# A two-helix minibinder on the plasmid stabilization protein from Piscirickettsiaceae

Target, the plasmid stabilization protein from Piscirickettsiaceae: MKIIYTKQAQIQLKEVKAFIAKDNPRAAKTHLLQIKSKIELLADLPFIGQINPILNKQSVRDWVVLGYKVIYKVSENQLVILAIYKNIDFDDSTLAENL

Starting minibinder: QSELEKEIEDILHNIEALIILIFGVIRSIRRRLKKMKKGGKKEKKEKKKVERLMKQLMKYITDLIQLLKELIKKIEELQQ

Every structure and every outcome below is computed, not measured, so "binding" here always means a prediction.

## Helix 1 along the target's strands

The first candidate carries three mutations in the binder's helix 1: H13D, L18Q and R27Q. The calculation disfavors it, and the starting design stays the best. Before the change, H13 packs against target V80 and L18 against target Q8, while R27 only grazes P53 and I54. The candidate has no reliably predicted placement, so its new contacts cannot be read. With three changes made together, the loss cannot be assigned to any one of them.

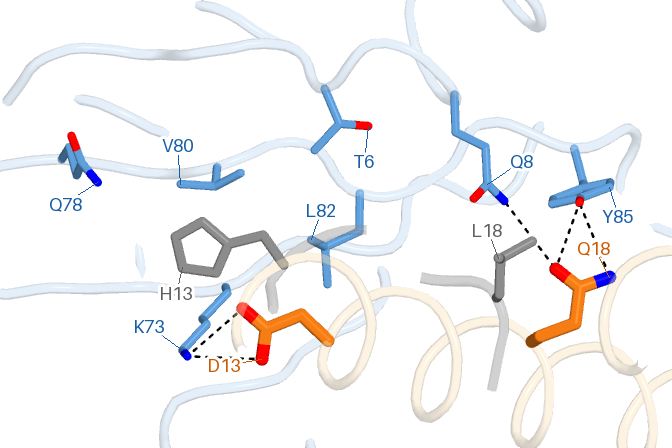
Close-up of H13D and L18Q, with the old side chains gray, the new ones orange and target residues including Q8, K73 and V80 blue. Only one of the repeated predictions is pictured each time, with dashes for its possible hydrogen bonds; a bond that most other predictions lack is treated as absent in the text.

Next come two helix 2 mutations, K49Y and L53H. Their predicted effect is neutral, and they are not carried forward. K49 makes only a marginal contact with target D89; Y49 packs against target S93 instead. Position 53 has no lasting contact with the target either before or after. One modest contact replaces another, which fits the flat result.

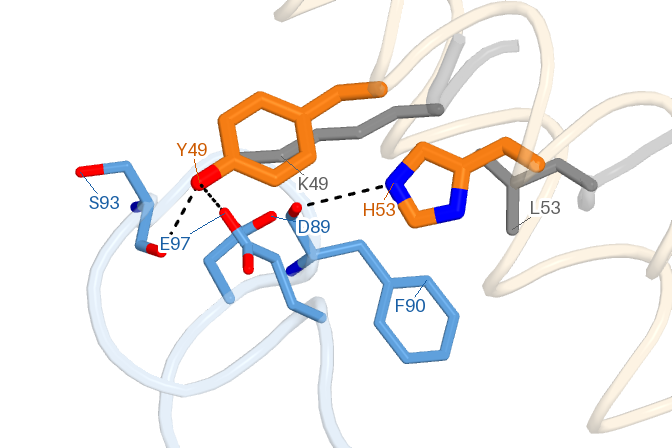
Close-up of K49Y and L53H near target D89, F90, S93 and E97.

The following candidate pairs I20V in helix 1 with R52G in helix 2. The predicted effect is negative, and the best design so far is unchanged. I20 sits in a greasy pocket formed by target I54, L55 and I71, whereas R52 has no steady contact. The new pose is too uncertain to interpret. Valine is smaller than isoleucine and may fill that pocket less well, but R52G could also contribute.

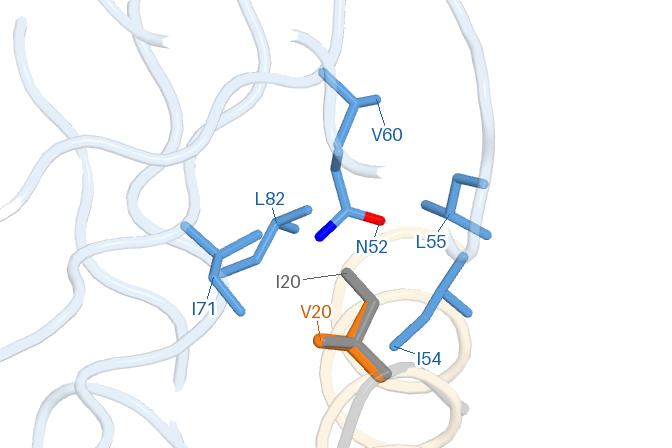
Close-up of I20V, laid onto the earlier design's pose, with target I54, L55 and I71 among the residues drawn.

H13L and L21Q, both in helix 1, form the next candidate. It too is disfavored by the calculation, and neither mutation is kept. H13 rests on target V80, and L21 reaches Q8, Q12, A83 and Y85. No trustworthy pose shows what replaces these contacts. A plausible cost is the polar glutamine at a position that had offered a nonpolar side chain to A83 and Y85, though H13L is not ruled out.

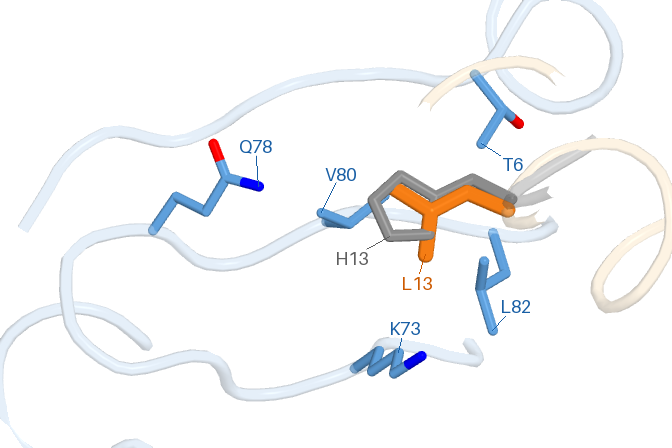
Close-up of H13L, laid onto the earlier design's pose, with target K73, V80 and L82 among the residues drawn.

Another candidate joins L18F in helix 1 to R52E in helix 2. The predicted effect is strongly negative, and the best design so far stands. L18 packs on target Q8, and R52 touches nothing steadily. As the candidate's position on the target is not predicted with confidence, the contacts do not explain the size of the drop. The bulkier phenylalanine may fit poorly, but R52E also reverses a charge.

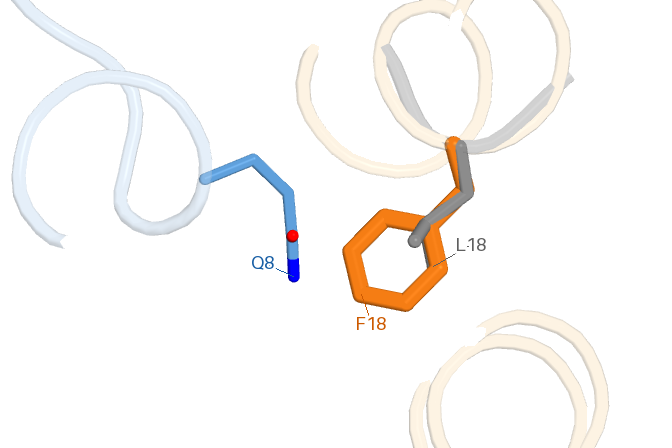
Close-up of L18F, laid onto the earlier design's pose, with target Q8 drawn.

## Around target I54, Y85 and F90

Here G24L in helix 1 is combined with L53N in helix 2. The calculation favors this candidate by a large margin, and both mutations are carried forward. G24 had only brushed target I54 and F90; L24 packs on I54, Y85 and F90. N53 gains a side-chain hydrogen bond to the backbone of target D89. Elsewhere, the binder's R31 and R32 now hydrogen-bond to the backbones of D91 and I88, and K35 forms a salt bridge with D91. The likeliest contribution from L24 is added nonpolar surface against nonpolar and aromatic neighbors, but the two mutations are not separated.

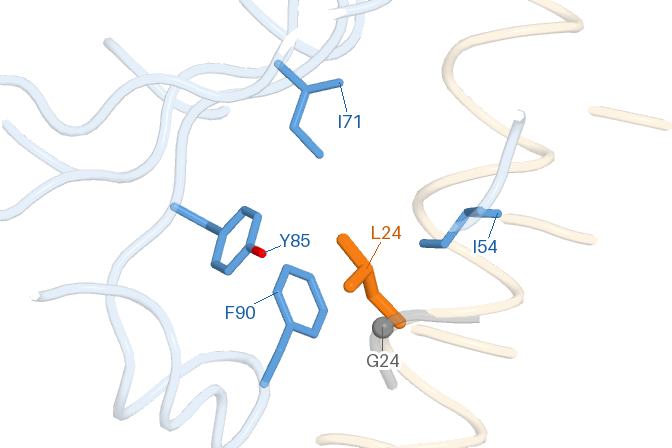
Close-up of G24L beside target I54, I71, Y85 and F90.

Two tyrosines enter helix 1 in the next candidate, A17Y and L21Y. They are heavily disfavored, and the best design so far remains in place. In that design, A17 packs on target T6, Q8 and L82, and L21 on Q8, A83 and F90. The new complex is not confidently predicted. Tyrosine is much larger than alanine, so crowding at position 17 is a reasonable inference, although L21Y may share the blame.

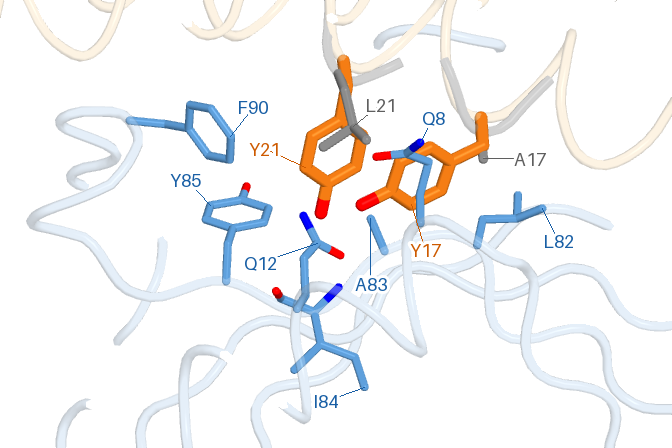
Close-up of A17Y and L21Y, laid onto the earlier design's pose, with target Q8, L82, A83 and F90 among the residues drawn.

## The lysines K57 and K73

H13D returns, this time with K49R in helix 2. The predicted effect is positive, and the pair becomes part of the best design so far. D13 keeps the contact with target V80 that H13 had and adds a salt bridge with target K73. R49 packs on I88, which K49 had only skimmed. The binder's E16 also gains a salt bridge with K57, while Y60 loses its packing on F90. An acidic side chain facing a lysine is a sensible source of the gain, but K49R may contribute too.

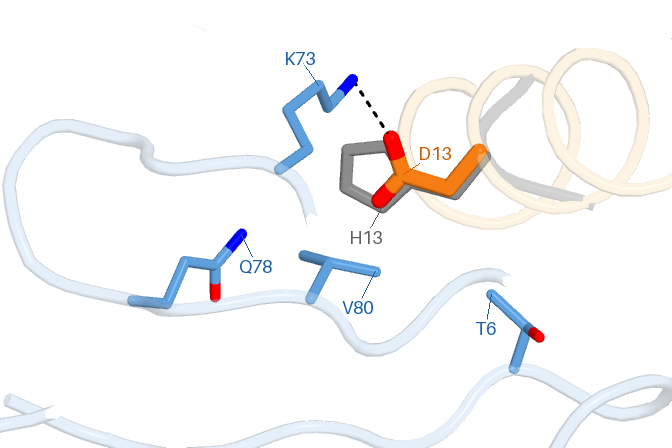
Close-up of H13D with target T6, K73, Q78 and V80.

The next candidate has three helix 1 mutations: E16K, S28A and K35Q. The calculation disfavors it, so none is adopted. E16 had bridged target K57 and K73; K16 packs on L55 but places like charge near K73. A28 still packs on F90 but no longer bonds to its backbone, and Q35 loses the salt bridge with D91. R32, N53 and D63 lose contacts as well. Replacing attraction with repulsion near K73 probably hurts, though the other two mutations also remove polar contacts.

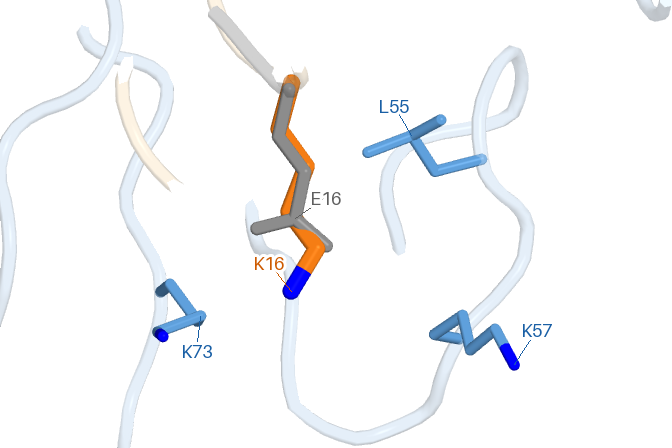
Close-up of E16K near target L55, K57 and K73.

## The stretch from I88 to D91

L18P and R32H, both in helix 1, are tried together. The predicted effect is strongly negative, and the best design so far keeps L18 and R32. P18 has no steady contact, where L18 packed on target Q8. R32 had hydrogen-bonded to the backbone of I88 and packed on D91; H32 only grazes D91. New contacts from E16, and a salt bridge between the binder's E70 and target K7, do not make up for this. Proline tends to disrupt helices, which may explain part of the drop, but R32H is an equally open suspect.

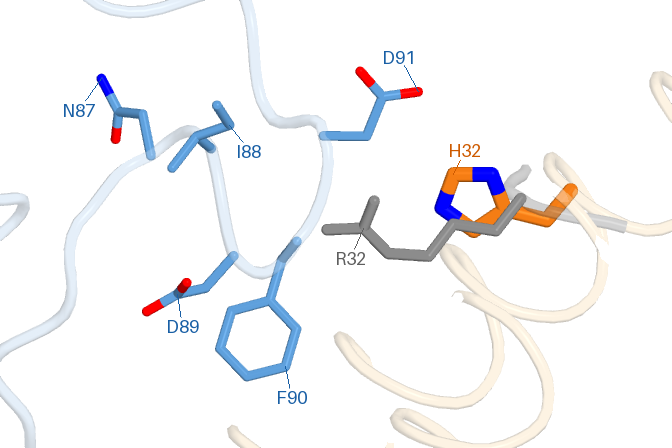
Close-up of R32H with target N87, I88, D89, F90 and D91.

## L55, L82 and K7

The next candidate brings together E16L in helix 1 with R52K and L67F in helix 2. It is favored by the calculation, and all three mutations are carried forward. E16 gives up its salt bridges with target K57 and K73, and L16 packs on L55 and L82 instead. F67 packs on K7, where L67 had no steady contact, and Y60 now packs on Q8. Position 52 stays clear of the target. A nonpolar side chain seems to suit the two target leucines, although L67F could account for some of the gain.

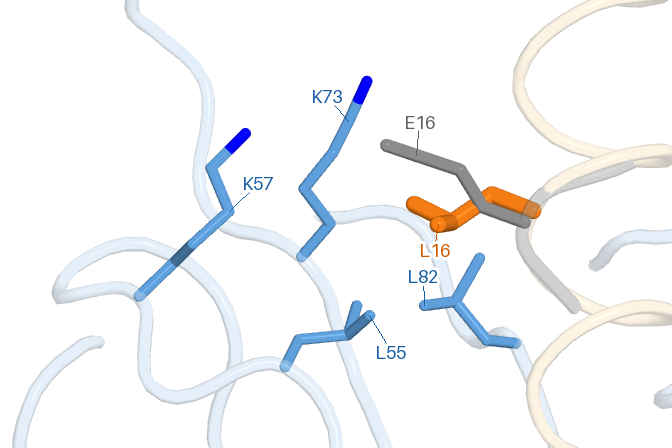
Close-up of E16L with target L55, K57, K73 and L82.

N14D and V25S, both in helix 1, follow. Taken together their predicted effect is neutral, and the best design so far is left as it was. D14 keeps the side-chain hydrogen bond to the backbone of target K7 and also packs on that lysine. S25 merely brushes F90, where V25 had packed. A gain at one position may offset a loss at the other, but the pair cannot show this.

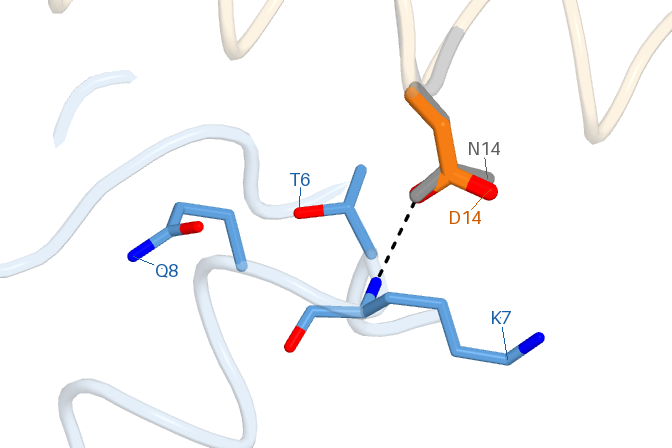
Close-up of N14D with target T6, K7 and Q8.

## F90, I54 and I88

Helix 1 now takes three mutations at once: L18P, V25T and K34A. The calculation disfavors the candidate, and it is set aside. P18 again loses the contact with target Q8, T25 only grazes F90, and position 34 is away from the target in both versions. The binder's R32 also stops packing on D91, while A17 gains a contact with Q8. Proline's poor fit within a helix is again a likely factor, not an isolated one.

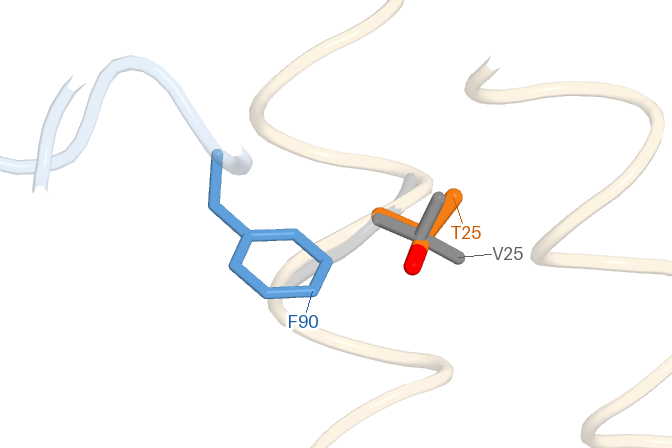
Close-up of V25T beside target F90.

F23M in helix 1 is then paired with R49M in helix 2. The predicted effect is negative, and both original residues stay. M23 still packs on target I54, as F23 did. M49 touches I88 only lightly, where R49 had packed. The weaker contact at I88 is the visible difference, so it may matter, but the loss of the aromatic ring at position 23 cannot be excluded.

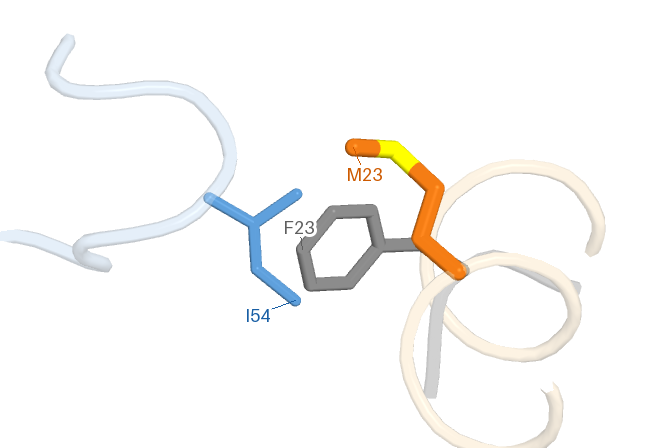
Close-up of F23M at target I54.

## Both ends of helix 1

D13W and R32L in helix 1 are joined by Y60S in helix 2. This candidate is strongly disfavored, and the best design so far does not change. D13 pairs with target K73 and packs on V80, R32 bonds to the backbone of I88 and packs on D91, and Y60 packs on Q8 and F90. The candidate's pose cannot be trusted, so the replacements' contacts are unknown. Tryptophan and leucine carry no charge to pair with K73 or D91, a probable handicap, but the three effects cannot be split.

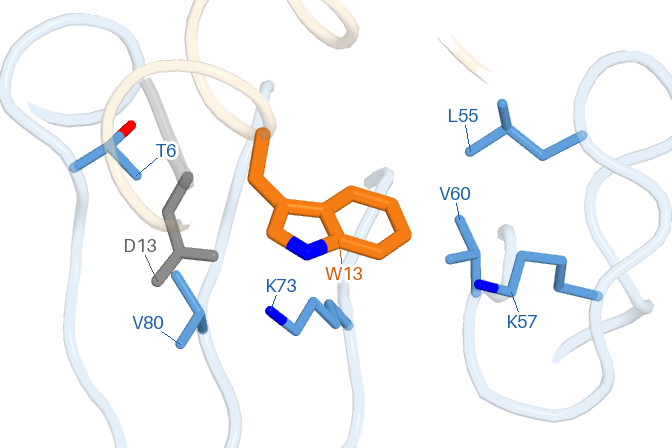
Close-up of D13W with target K57, K73 and V80 among the residues drawn.

The last candidate combines A17Q in helix 1 with Q56R in helix 2. Its predicted effect is strongly negative, and neither mutation is kept. A17 packs on target T6 and L82, while Q56 only skirts D89 and F90. There is no dependable pose to show what follows. Glutamine is larger and more polar than alanine, so it may sit badly beside L82, though Q56R arrives with it.

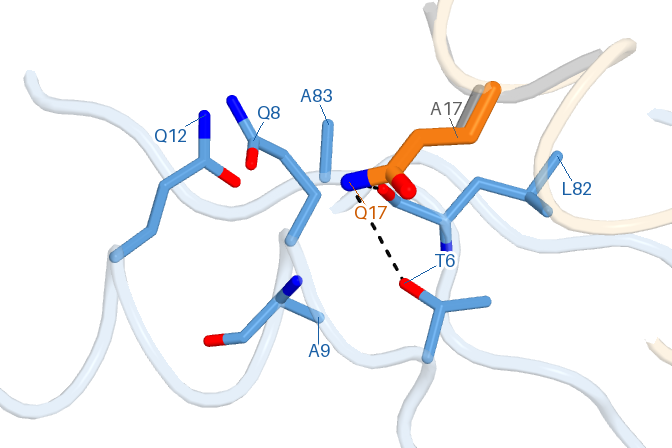
Close-up of A17Q with target T6, Q8 and L82 among the residues drawn.

The overall best is therefore the design carrying H13D, E16L, G24L, K49R, R52K, L53N and L67F, which the calculation favors by a large margin over the start.

Final minibinder: QSELEKEIEDILDNILALIILIFLVIRSIRRRLKKMKKGGKKEKKEKKRVEKNMKQLMKYITDLIQFLKELIKKIEELQQ

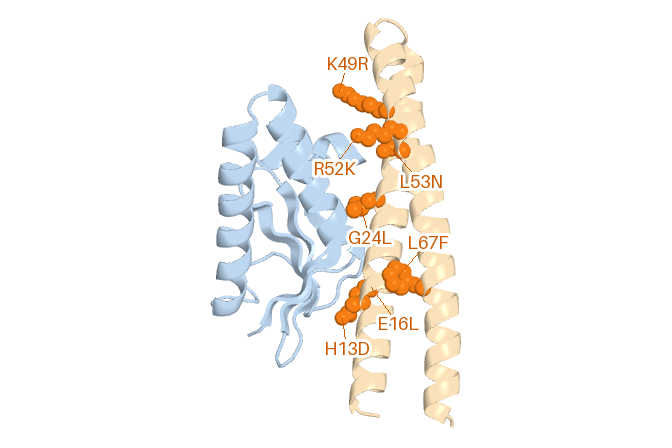
The whole final complex, with the target pale blue, the binder pale orange and the side chains that differ from the start shown as orange spheres.

## What this target wants from a binder

The predictions favor a first helix with a nonpolar face. L16 meets target L55 and L82, I20 meets L55 and I71, and L24 meets I54, Y85 and F90. L21 belongs to the same face, and both glutamine and tyrosine there came in disfavored candidates. Position 17 appears to need something small: tyrosine and glutamine each accompanied a large predicted loss. Leucine is the safest choice at 18, since glutamine, phenylalanine and proline all appeared in disfavored candidates.

Charge matters at the edges. An acidic residue at 13 suits K73, although H13D was favored in one combination and disfavored in another. Near D91 the predictions favor basic side chains: R31, R32 and K35 all contact it, and candidates that changed R32 or K35 were disfavored. On helix 2, R49 against I88, N53 at the backbone of D89 and F67 on K7 complete the interface.

What to avoid, then, is positive charge at 16 near K73, bulk at 17, proline at 18 and the loss of arginine at 32. Nearly all of this advice rests on mutations tested in combination, so each point is a lead to test singly, not a settled rule.